Nanobody edits against a Kribbella DUF2188 domain-containing protein

The target is a DUF2188 domain-containing protein from Kribbella, possibly a single domain of it: MSTPALSDKTPRRPAPGSDLARGVPAEFVETYYVDGAWHSRRHDSRVPFASGDDELDQIALGSQVARWNRLPHIIRTASGDIAEVLYVS

The starting nanobody, numbered sequentially along its chain: QVQLQESGGGLVQSGGSLRLSCAASRNIGSSGYLGWYRQAPGNQRELVASISSSDYPAYVDSVKGRFTISRDIAENTVYLQMNSLNPEDTAVYYCKGLIKEGGGLNVYWGKGTQVTVSS

The two are predicted to dock like this:
């Protein structure tokens, strides 16, 4: 339920510079940490579809949405590094 | 599917230590995310510590430096070493696992183990 205003309080995903070097898929669900909270977003949206304080709950929710949409799930550490990429089998 | 069983809780004096164990009912390998939660009376269950599939640990601020999460992949067991315990650590401690099955992560909870820290 994020607002569309990108210049205000809406959390944004970390800069993607290292993703290209790692061969990250172009279409995905991503779970990441910004400003004290965990978020999940789809690759084609800058705005997360879910956010929360609990790391494992947010990873689990991101996994459900990724599986539902048949997308890989990128899970990041709190520092922004890729911890895991789960591919749809 | 997978059952998670906690053990190692009990009564301990302030300043003491306990080690909690969370054993999985089958070989889960190195995959998955595992975490310890606690619920004190009158409070909501809260994440305390987690360990990723790459053995990357994370902790909430209130336990950093006192608690250590670790995993023994061969024994399918996750541990929480709790040192310098104080009465505010009193809670039921639960193990949670996000276990890779098929194309995603399935959620499992243990039944909990009581930790009581006396002053």
């Amino acid at each position: 339920m994020s607002t569309p205003a990108l210049s205000d309080k809406t959390p944004r995903r970390p800069a993607p510079g290292s993703d290209l070097a790692r061969g990250v898929p172009a279409e995905f669900v991503e779970t990441y940490y910004v400003d004290g909270a965990w978020h999940s977003r789809r690759h084609d949206s800058r705005v997360p579809f879910a956010s929360g304080d609990d790391e494992l709950d947010q990873i689990a929710l991101g996994s459900q949405v990724a599986r539902w949409n048949r997308l890989p799930h990128i899970i990041r550490t709190a520092s922004g590094d890729i911890a895991e990429v789960l591919y749809v089998s | 599917q997978v059952q998670l069983q906690e053990s190692g809780g009990g009564l301990v004096q302030s300043g003491g230590s306990l080690r909690l164990s969370c054993a999985a009912s089958r070989n889960i390998g190195s995959s998955g995310y595992l975490g310890w939660y606690r619920q004190a009376p009158g409070n909501q269950r809260e994440l305390v510590a987690s360990i990723s599939s790459s053995d990357y640990p994370a902790y909430v601020d209130s336990v950093k430096g006192r608690f250590t999460i670790s995993r023994d992949i061969a024994e399918n067991t996750v541990y929480l070493q709790m040192n310098s315990l104080n009465p505010e650590d009193t809670a039921v401690y639960y193990c949670k696992g996000l276990i890779k099955e098929g194309g995603g992560l399935n959620v499992y909870w243990g039944k909990g183990t009581q930790v009581t820290v006396s002053s």

Every structure and every statement about binding here comes from computational prediction, not measurement.

With G103L, the first mutant likely ranks below the starting design as a binder. This CDR3 position only grazes the target as glycine or leucine. Despite new polar contacts elsewhere, the binder's Lys100 leaves target Leu86 and its Asn106 stops hydrogen bonding to target Arg67. Replacing a flexible glycine may disturb the loop. The starting design remains the template.

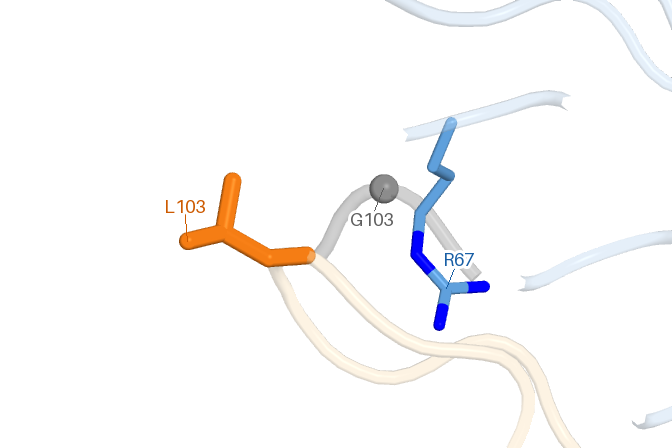
G103L near target Arg67, with the old binder laid onto the new pose, the old side chain gray, the new one orange and target residues blue. These views use one predicted model apiece and draw its polar contacts as dashes; the description keeps to bonds found in a majority of the models.

If S53N and A58T are engineered into CDR2, the target is predicted to find the binder a tighter partner. Ser53 hydrogen bonds to target Glu84, whereas Asn53 only brushes it, and Thr58 adds just a faint touch on target Glu55. The binder's Ser50 also loses its bond to Glu55, so the contacts do not explain the gain. Both edits enter the template.

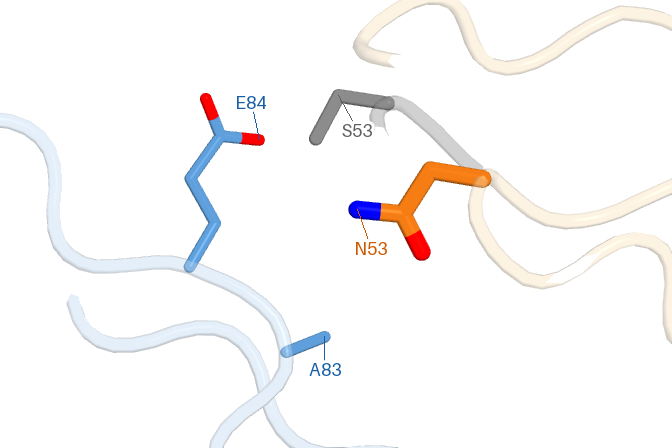
S53N beside target Ala83 and Glu84.

For the N106V mutant, predicted binding deteriorates sharply. The CDR3 asparagine hydrogen bonds to target Arg67, which valine's side chain cannot do, and the binder's Tyr33 also slips off target Leu56. The lost bond plausibly matters in this pose. Asn106 stays.

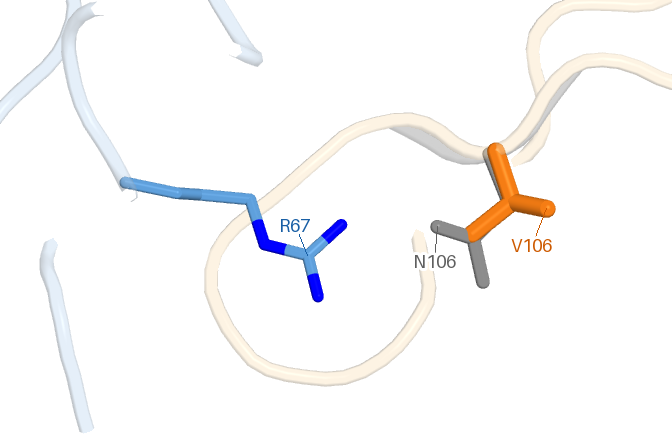
N106V and target Arg67.

The pair L98V and K100W is worth a look, because it improves predicted binding. In CDR3, the shorter Val98 keeps target Leu56 and Ala60 but releases Ile59. Lys100's salt bridge to target Glu84 and packing on Leu86 give way to tryptophan lying against Arg67. The pose shifts: the binder's Leu47 and Ser50 engage target Glu55, and its Ser52 bonds to the backbone of target Ala83. These gains may outweigh weaker anchoring by binder Leu105 and Asn106. Both edits are carried forward, and neither can be credited alone.

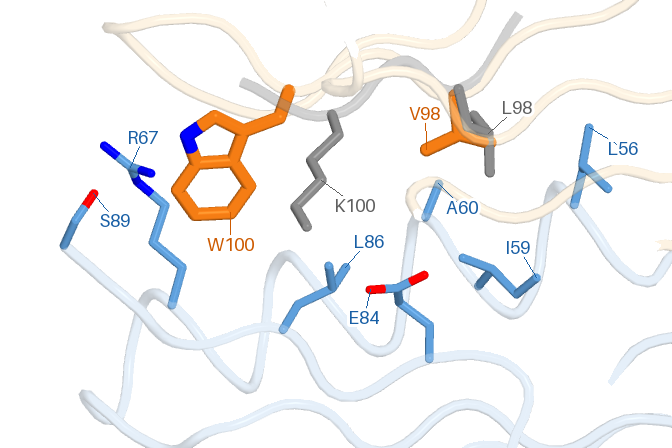
L98V and K100W among target Leu56, Ile59, Ala60, Arg67, Glu84 and Leu86.

With L34P and G97N, the mutant likely ranks far below the template. The original residues, in CDR1 and CDR3, scarcely reach target Leu56, yet the mutant adopts a different pose. Adding a proline and removing a glycine both restrict the backbone, so the damage may lie in the nanobody's own shape. Neither edit is kept.

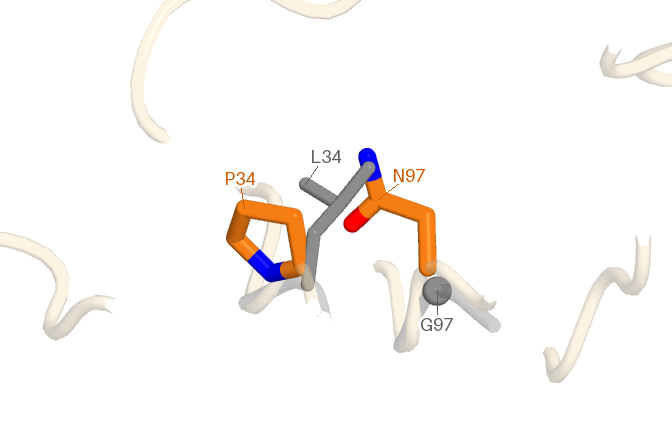
L34P and G97N, with the old binder laid onto the new pose and no target residue near enough to draw.

If V98A and G104R go into CDR3, the target is expected to find a much looser partner. Alanine still meets target Leu56 but no longer packs against Ala60, and Arg104 merely skims target Gln64. The binder's Ser52 also comes off target Ala83. Position 98 may now be too small, though the arginine could equally be responsible. The template stands.

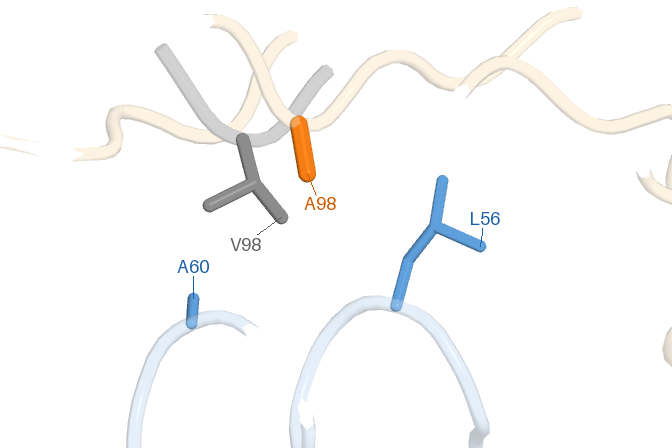
V98A beside target Leu56 and Ala60.

For the S54T and G104E mutant, modelled binding falls steeply. Ser54 in CDR2 bonds to target Glu84 through both backbone and side chain. Threonine retains the hydroxyl but not the bonds, perhaps because its methyl group crowds the site, and the binder's Ser52 lets go too. Glu104 finds no stable partner. Both edits are dropped.

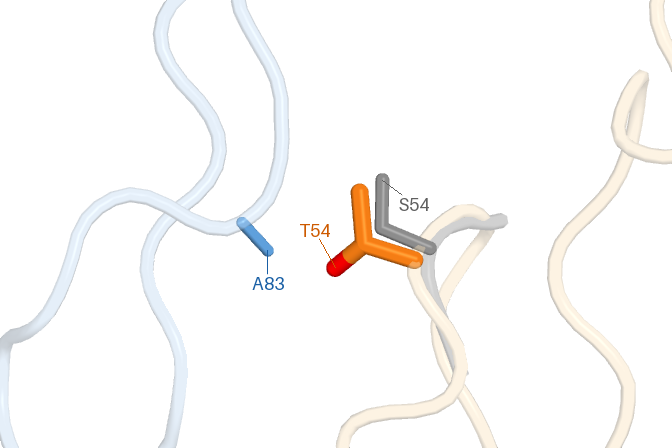
S54T near target Ala83, with the old binder laid onto the new pose.

L105I merits attention, because it improves predicted binding. Leucine at this CDR3 position rests on Ala60 and Ser63 of the target helix, and isoleucine adds Gln64. The two are equal in size and similarly hydrophobic, so branching nearer the backbone seems to fit the helix better. This mutant becomes the template.

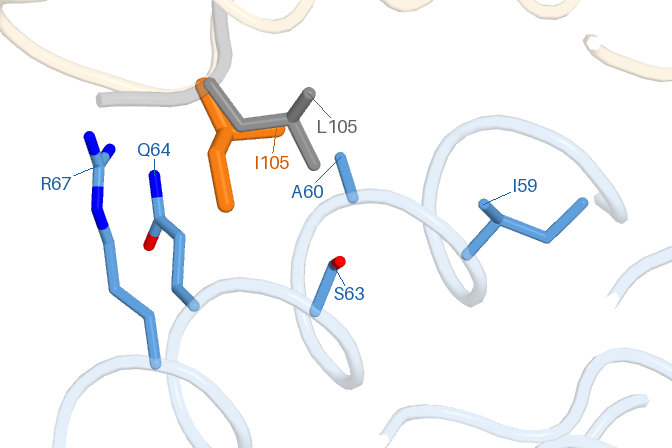
L105I against target Ile59, Ala60, Ser63, Gln64 and Arg67.

With S52M and I105N, the mutant likely ranks far below the template. No reliable pose emerges, so the new contacts are unknown. The edits remove both the small hydroxyl that binds target Ala83 and Glu84 and the hydrophobic side chain on the helix, and either loss could be costly. Neither is adopted.

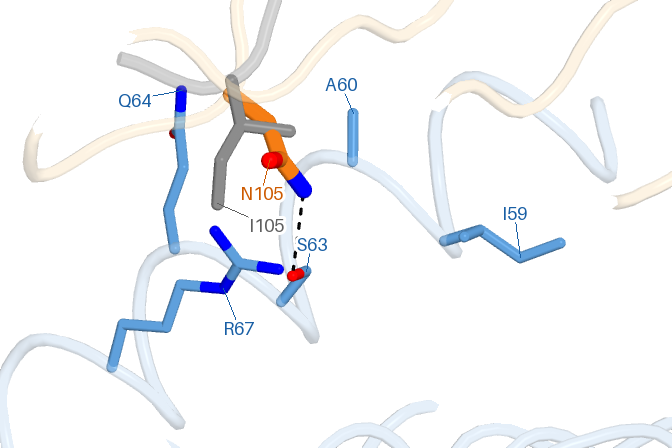
I105N with target Ile59, Ala60, Ser63, Gln64 and Arg67.

If S52P and G102A are introduced, the target is predicted to find a looser partner. Pro52 sits against target Ala83 and Glu84 but cannot donate serine's hydrogen bonds, a plausible cost that a new bond from binder Ser54 to Ala83 may only partly repay. Position 102 in CDR3 just grazes target Arg67 either way. The template is unchanged.

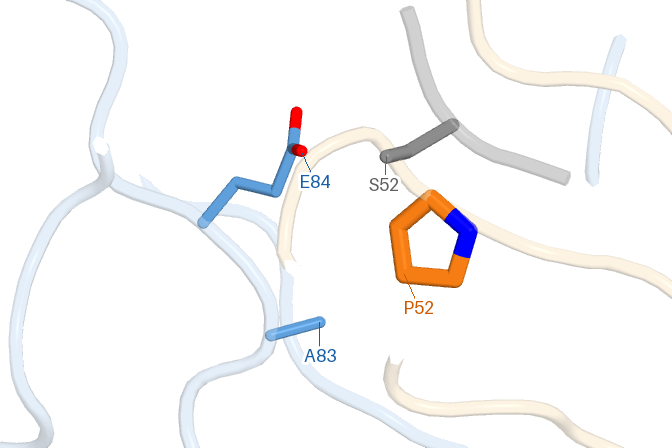
S52P beside target Ala83 and Glu84.

For the N53H and V107K mutant, binding probably deteriorates greatly. In the template, Asn53 now makes a backbone hydrogen bond to target Glu84 and rests on Glu84 and Leu86; histidine keeps only Leu86. Lys107 in CDR3 gains a salt bridge with target Asp57, but the pose shifts and the binder's Tyr33 and Ser50 lose target Glu55. The new charge pair apparently cannot compensate, and both edits are discarded.

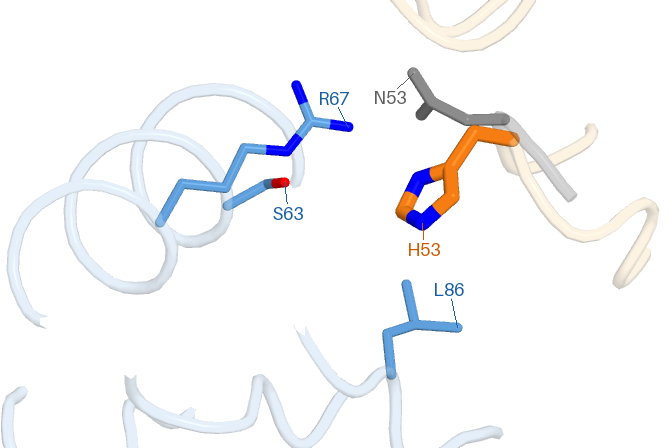
N53H near target Ser63, Arg67 and Leu86, with the old binder laid onto the new pose.

Y33L with I105V is worth a look, because the pair severely impairs predicted binding. Tyr33 in CDR1 hydrogen bonds to target Glu55 while covering Leu56, Ile59 and Ile75. Leucine loses Glu55 and Ile75, and the binder's Ser52 leaves target Ala83. Val105 stays on the helix, which suggests, without proving, that the tyrosine is the greater loss. Neither edit is retained.

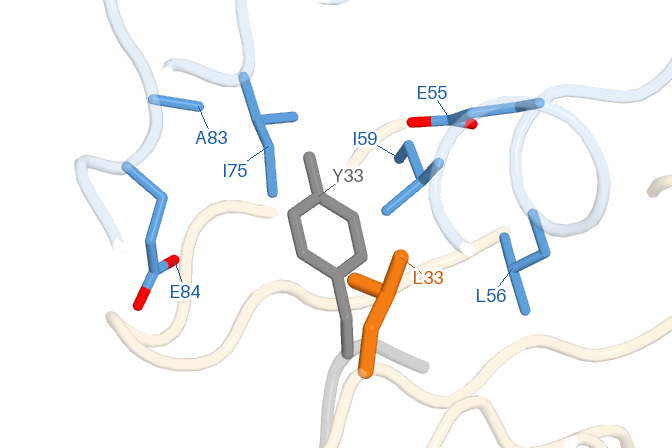
Y33L among target Glu55, Leu56, Ile59, Ile75, Ala83 and Glu84.

With S54N and W100V, the mutant likely ranks far below the template. Trp100 by now lies across target Ile59, Ser63 and Leu86 and hydrogen bonds to Ser63. Valine, presumably too short to link helix and strand, only brushes target Arg67. Asn54 meanwhile gives up serine's bonds to target Glu84, so the loss may have both sources. The template stays.

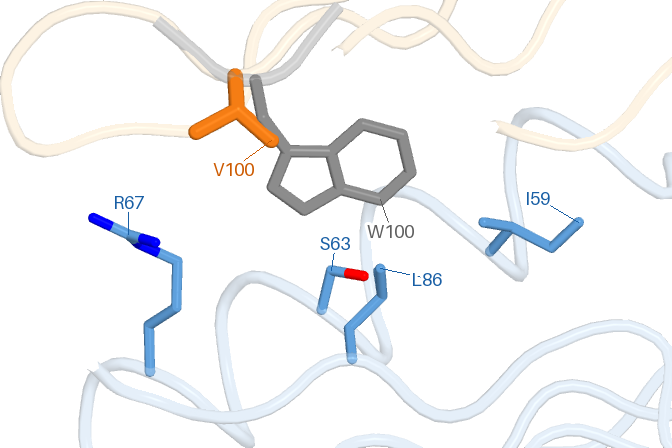
W100V with target Ile59, Ser63, Arg67 and Leu86.

If S52V alone is engineered in, the target is expected to find a much looser partner. Valine still touches target Ala83 but has no hydroxyl for the Ala83 backbone or Glu84. The binder's Tyr33 and Leu47 also lose target Glu55. Together with the methionine and proline mutants, this points to a need for a small hydrogen-bond donor. Ser52 stays.

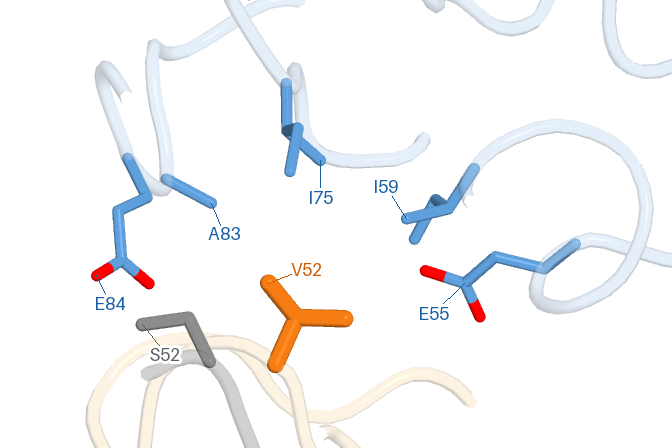
S52V among target Glu55, Ile59, Ile75, Ala83 and Glu84.

For the Y33K mutant, predicted binding drops sharply. Lysine might seem suited to target Glu55, but it forms no salt bridge and retains only Ile59, while the binder's Ser52 detaches from target Ala83 and Glu84. A flexible, charged chain appears to be a poor substitute for a ring on this largely hydrophobic patch. Tyr33 stays.

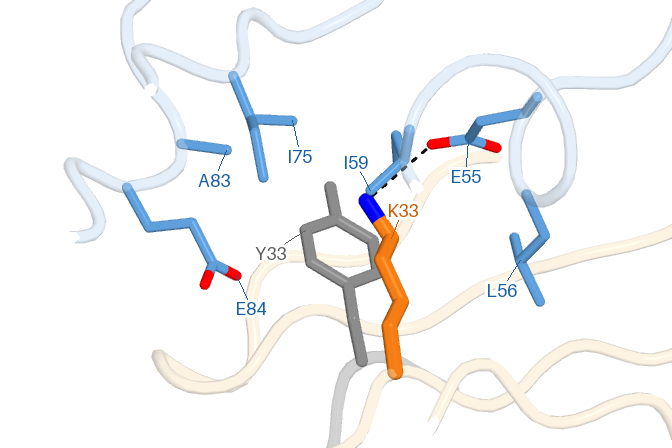
Y33K among target Glu55, Leu56, Ile59, Ile75, Ala83 and Glu84.

Y56P deserves a look, because it greatly impairs modelled binding. Tyr56 in CDR2 lies on target Thr77 and Ala83 and hydrogen bonds to Asp81. Proline makes no lasting contact, and the binder's Ser52 and Tyr33 lose their bonds to target Ala83 and Glu55, respectively. Both lost reach and a stiffer backbone may contribute. The edit is not kept.

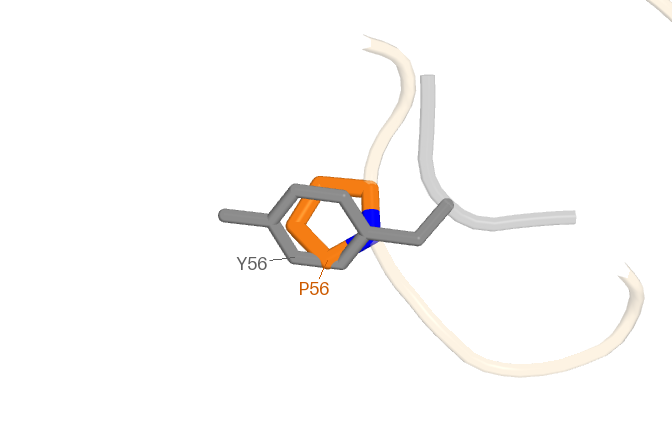
Y56P, with the old binder laid onto the new pose and no target residue near enough to draw.

With S54E and E101D, the mutant likely ranks far below the template. Glu54 replaces serine's hydrogen bonds with a negative charge beside target Glu84, which probably repels it. In CDR3, Asp101 loses the backbone bond that Glu101 makes to target Arg67. Their effects cannot be separated, and both edits are dropped.

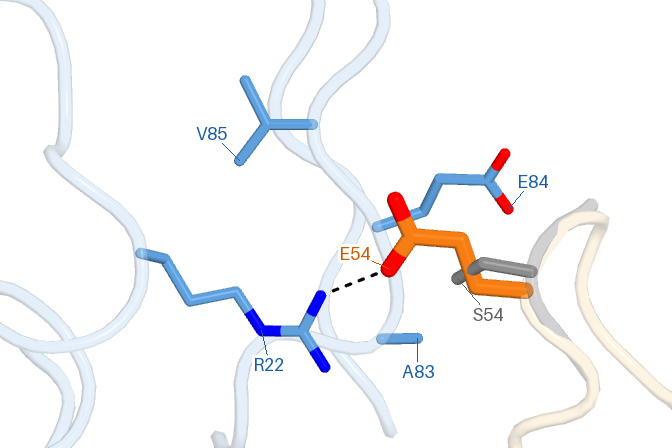
S54E with target Arg22, Ala83, Glu84 and Val85.

If Y33A and Y56F are introduced, the target is predicted to find a much looser partner. The pose shifts, with Ala33 trading tyrosine's whole patch for target Ala60. Phe56, lacking the hydroxyl that bonds to target Asp81, moves onto Ile75, Ala83, Glu84 and Leu86. The binder's Ser50 and Ser52 lose hydrogen bonds too, suggesting that the new packing cannot replace the polar network. The template stands.

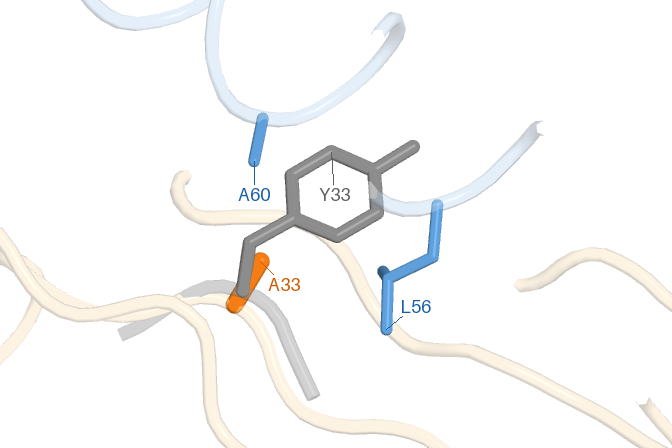
Y33A near target Leu56 and Ala60, with the old binder laid onto the new pose.

The best design carries S53N, A58T, L98V, K100W and L105I. It is predicted to bind far better than the start, with a confidently modelled interface.

Its sequence: QVQLQESGGGLVQSGGSLRLSCAASRNIGSSGYLGWYRQAPGNQRELVASISNSDYPTYVDSVKGRFTISRDIAENTVYLQMNSLNPEDTAVYYCKGVIWEGGGINVYWGKGTQVTVSS

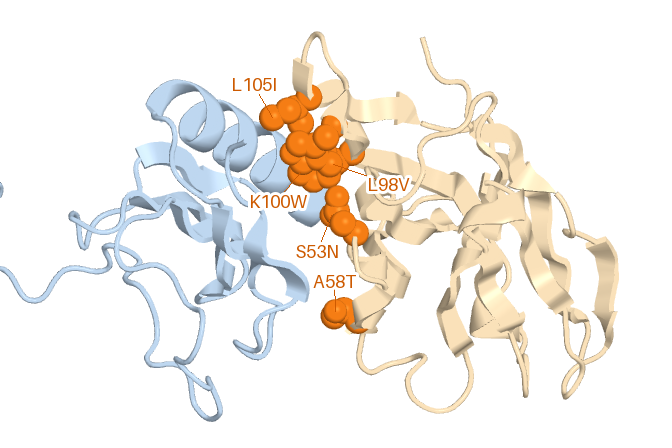
The final complex, with the target pale blue, the binder pale orange and side chains that differ from the start as orange spheres.

The predictions favor a binder that covers the target's helix with hydrophobic side chains and meets the neighboring strand with small polar ones. On the helix, they favor binder Tyr33, with its ring on target Leu56 and Ile59 and its hydroxyl on Glu55, branched Val98 and Ile105 around target Ala60, and a large Trp100 reaching across to target Leu86. The binder's Tyr37, Leu47, Ser50 and Lys96, never edited, meet the acidic target residues Asp54, Glu55 and Asp57, and the backbone of binder Glu101 holds target Arg67. Along target Ala83 and Glu84, the favored binder residues are Ser52, Asn53 and Ser54, with Tyr56 reaching target Asp81.

The predictions argue against replacing either binder tyrosine at 33 or 56, or placing a hydrophobic residue at 52 or 106. With less certainty, since those edits came in pairs, they also disfavor a larger or acidic residue at 54, further shrinking at 98, 100 or 105, and replacing the CDR3 glycines, although Gly103 is supported by an edit of its own.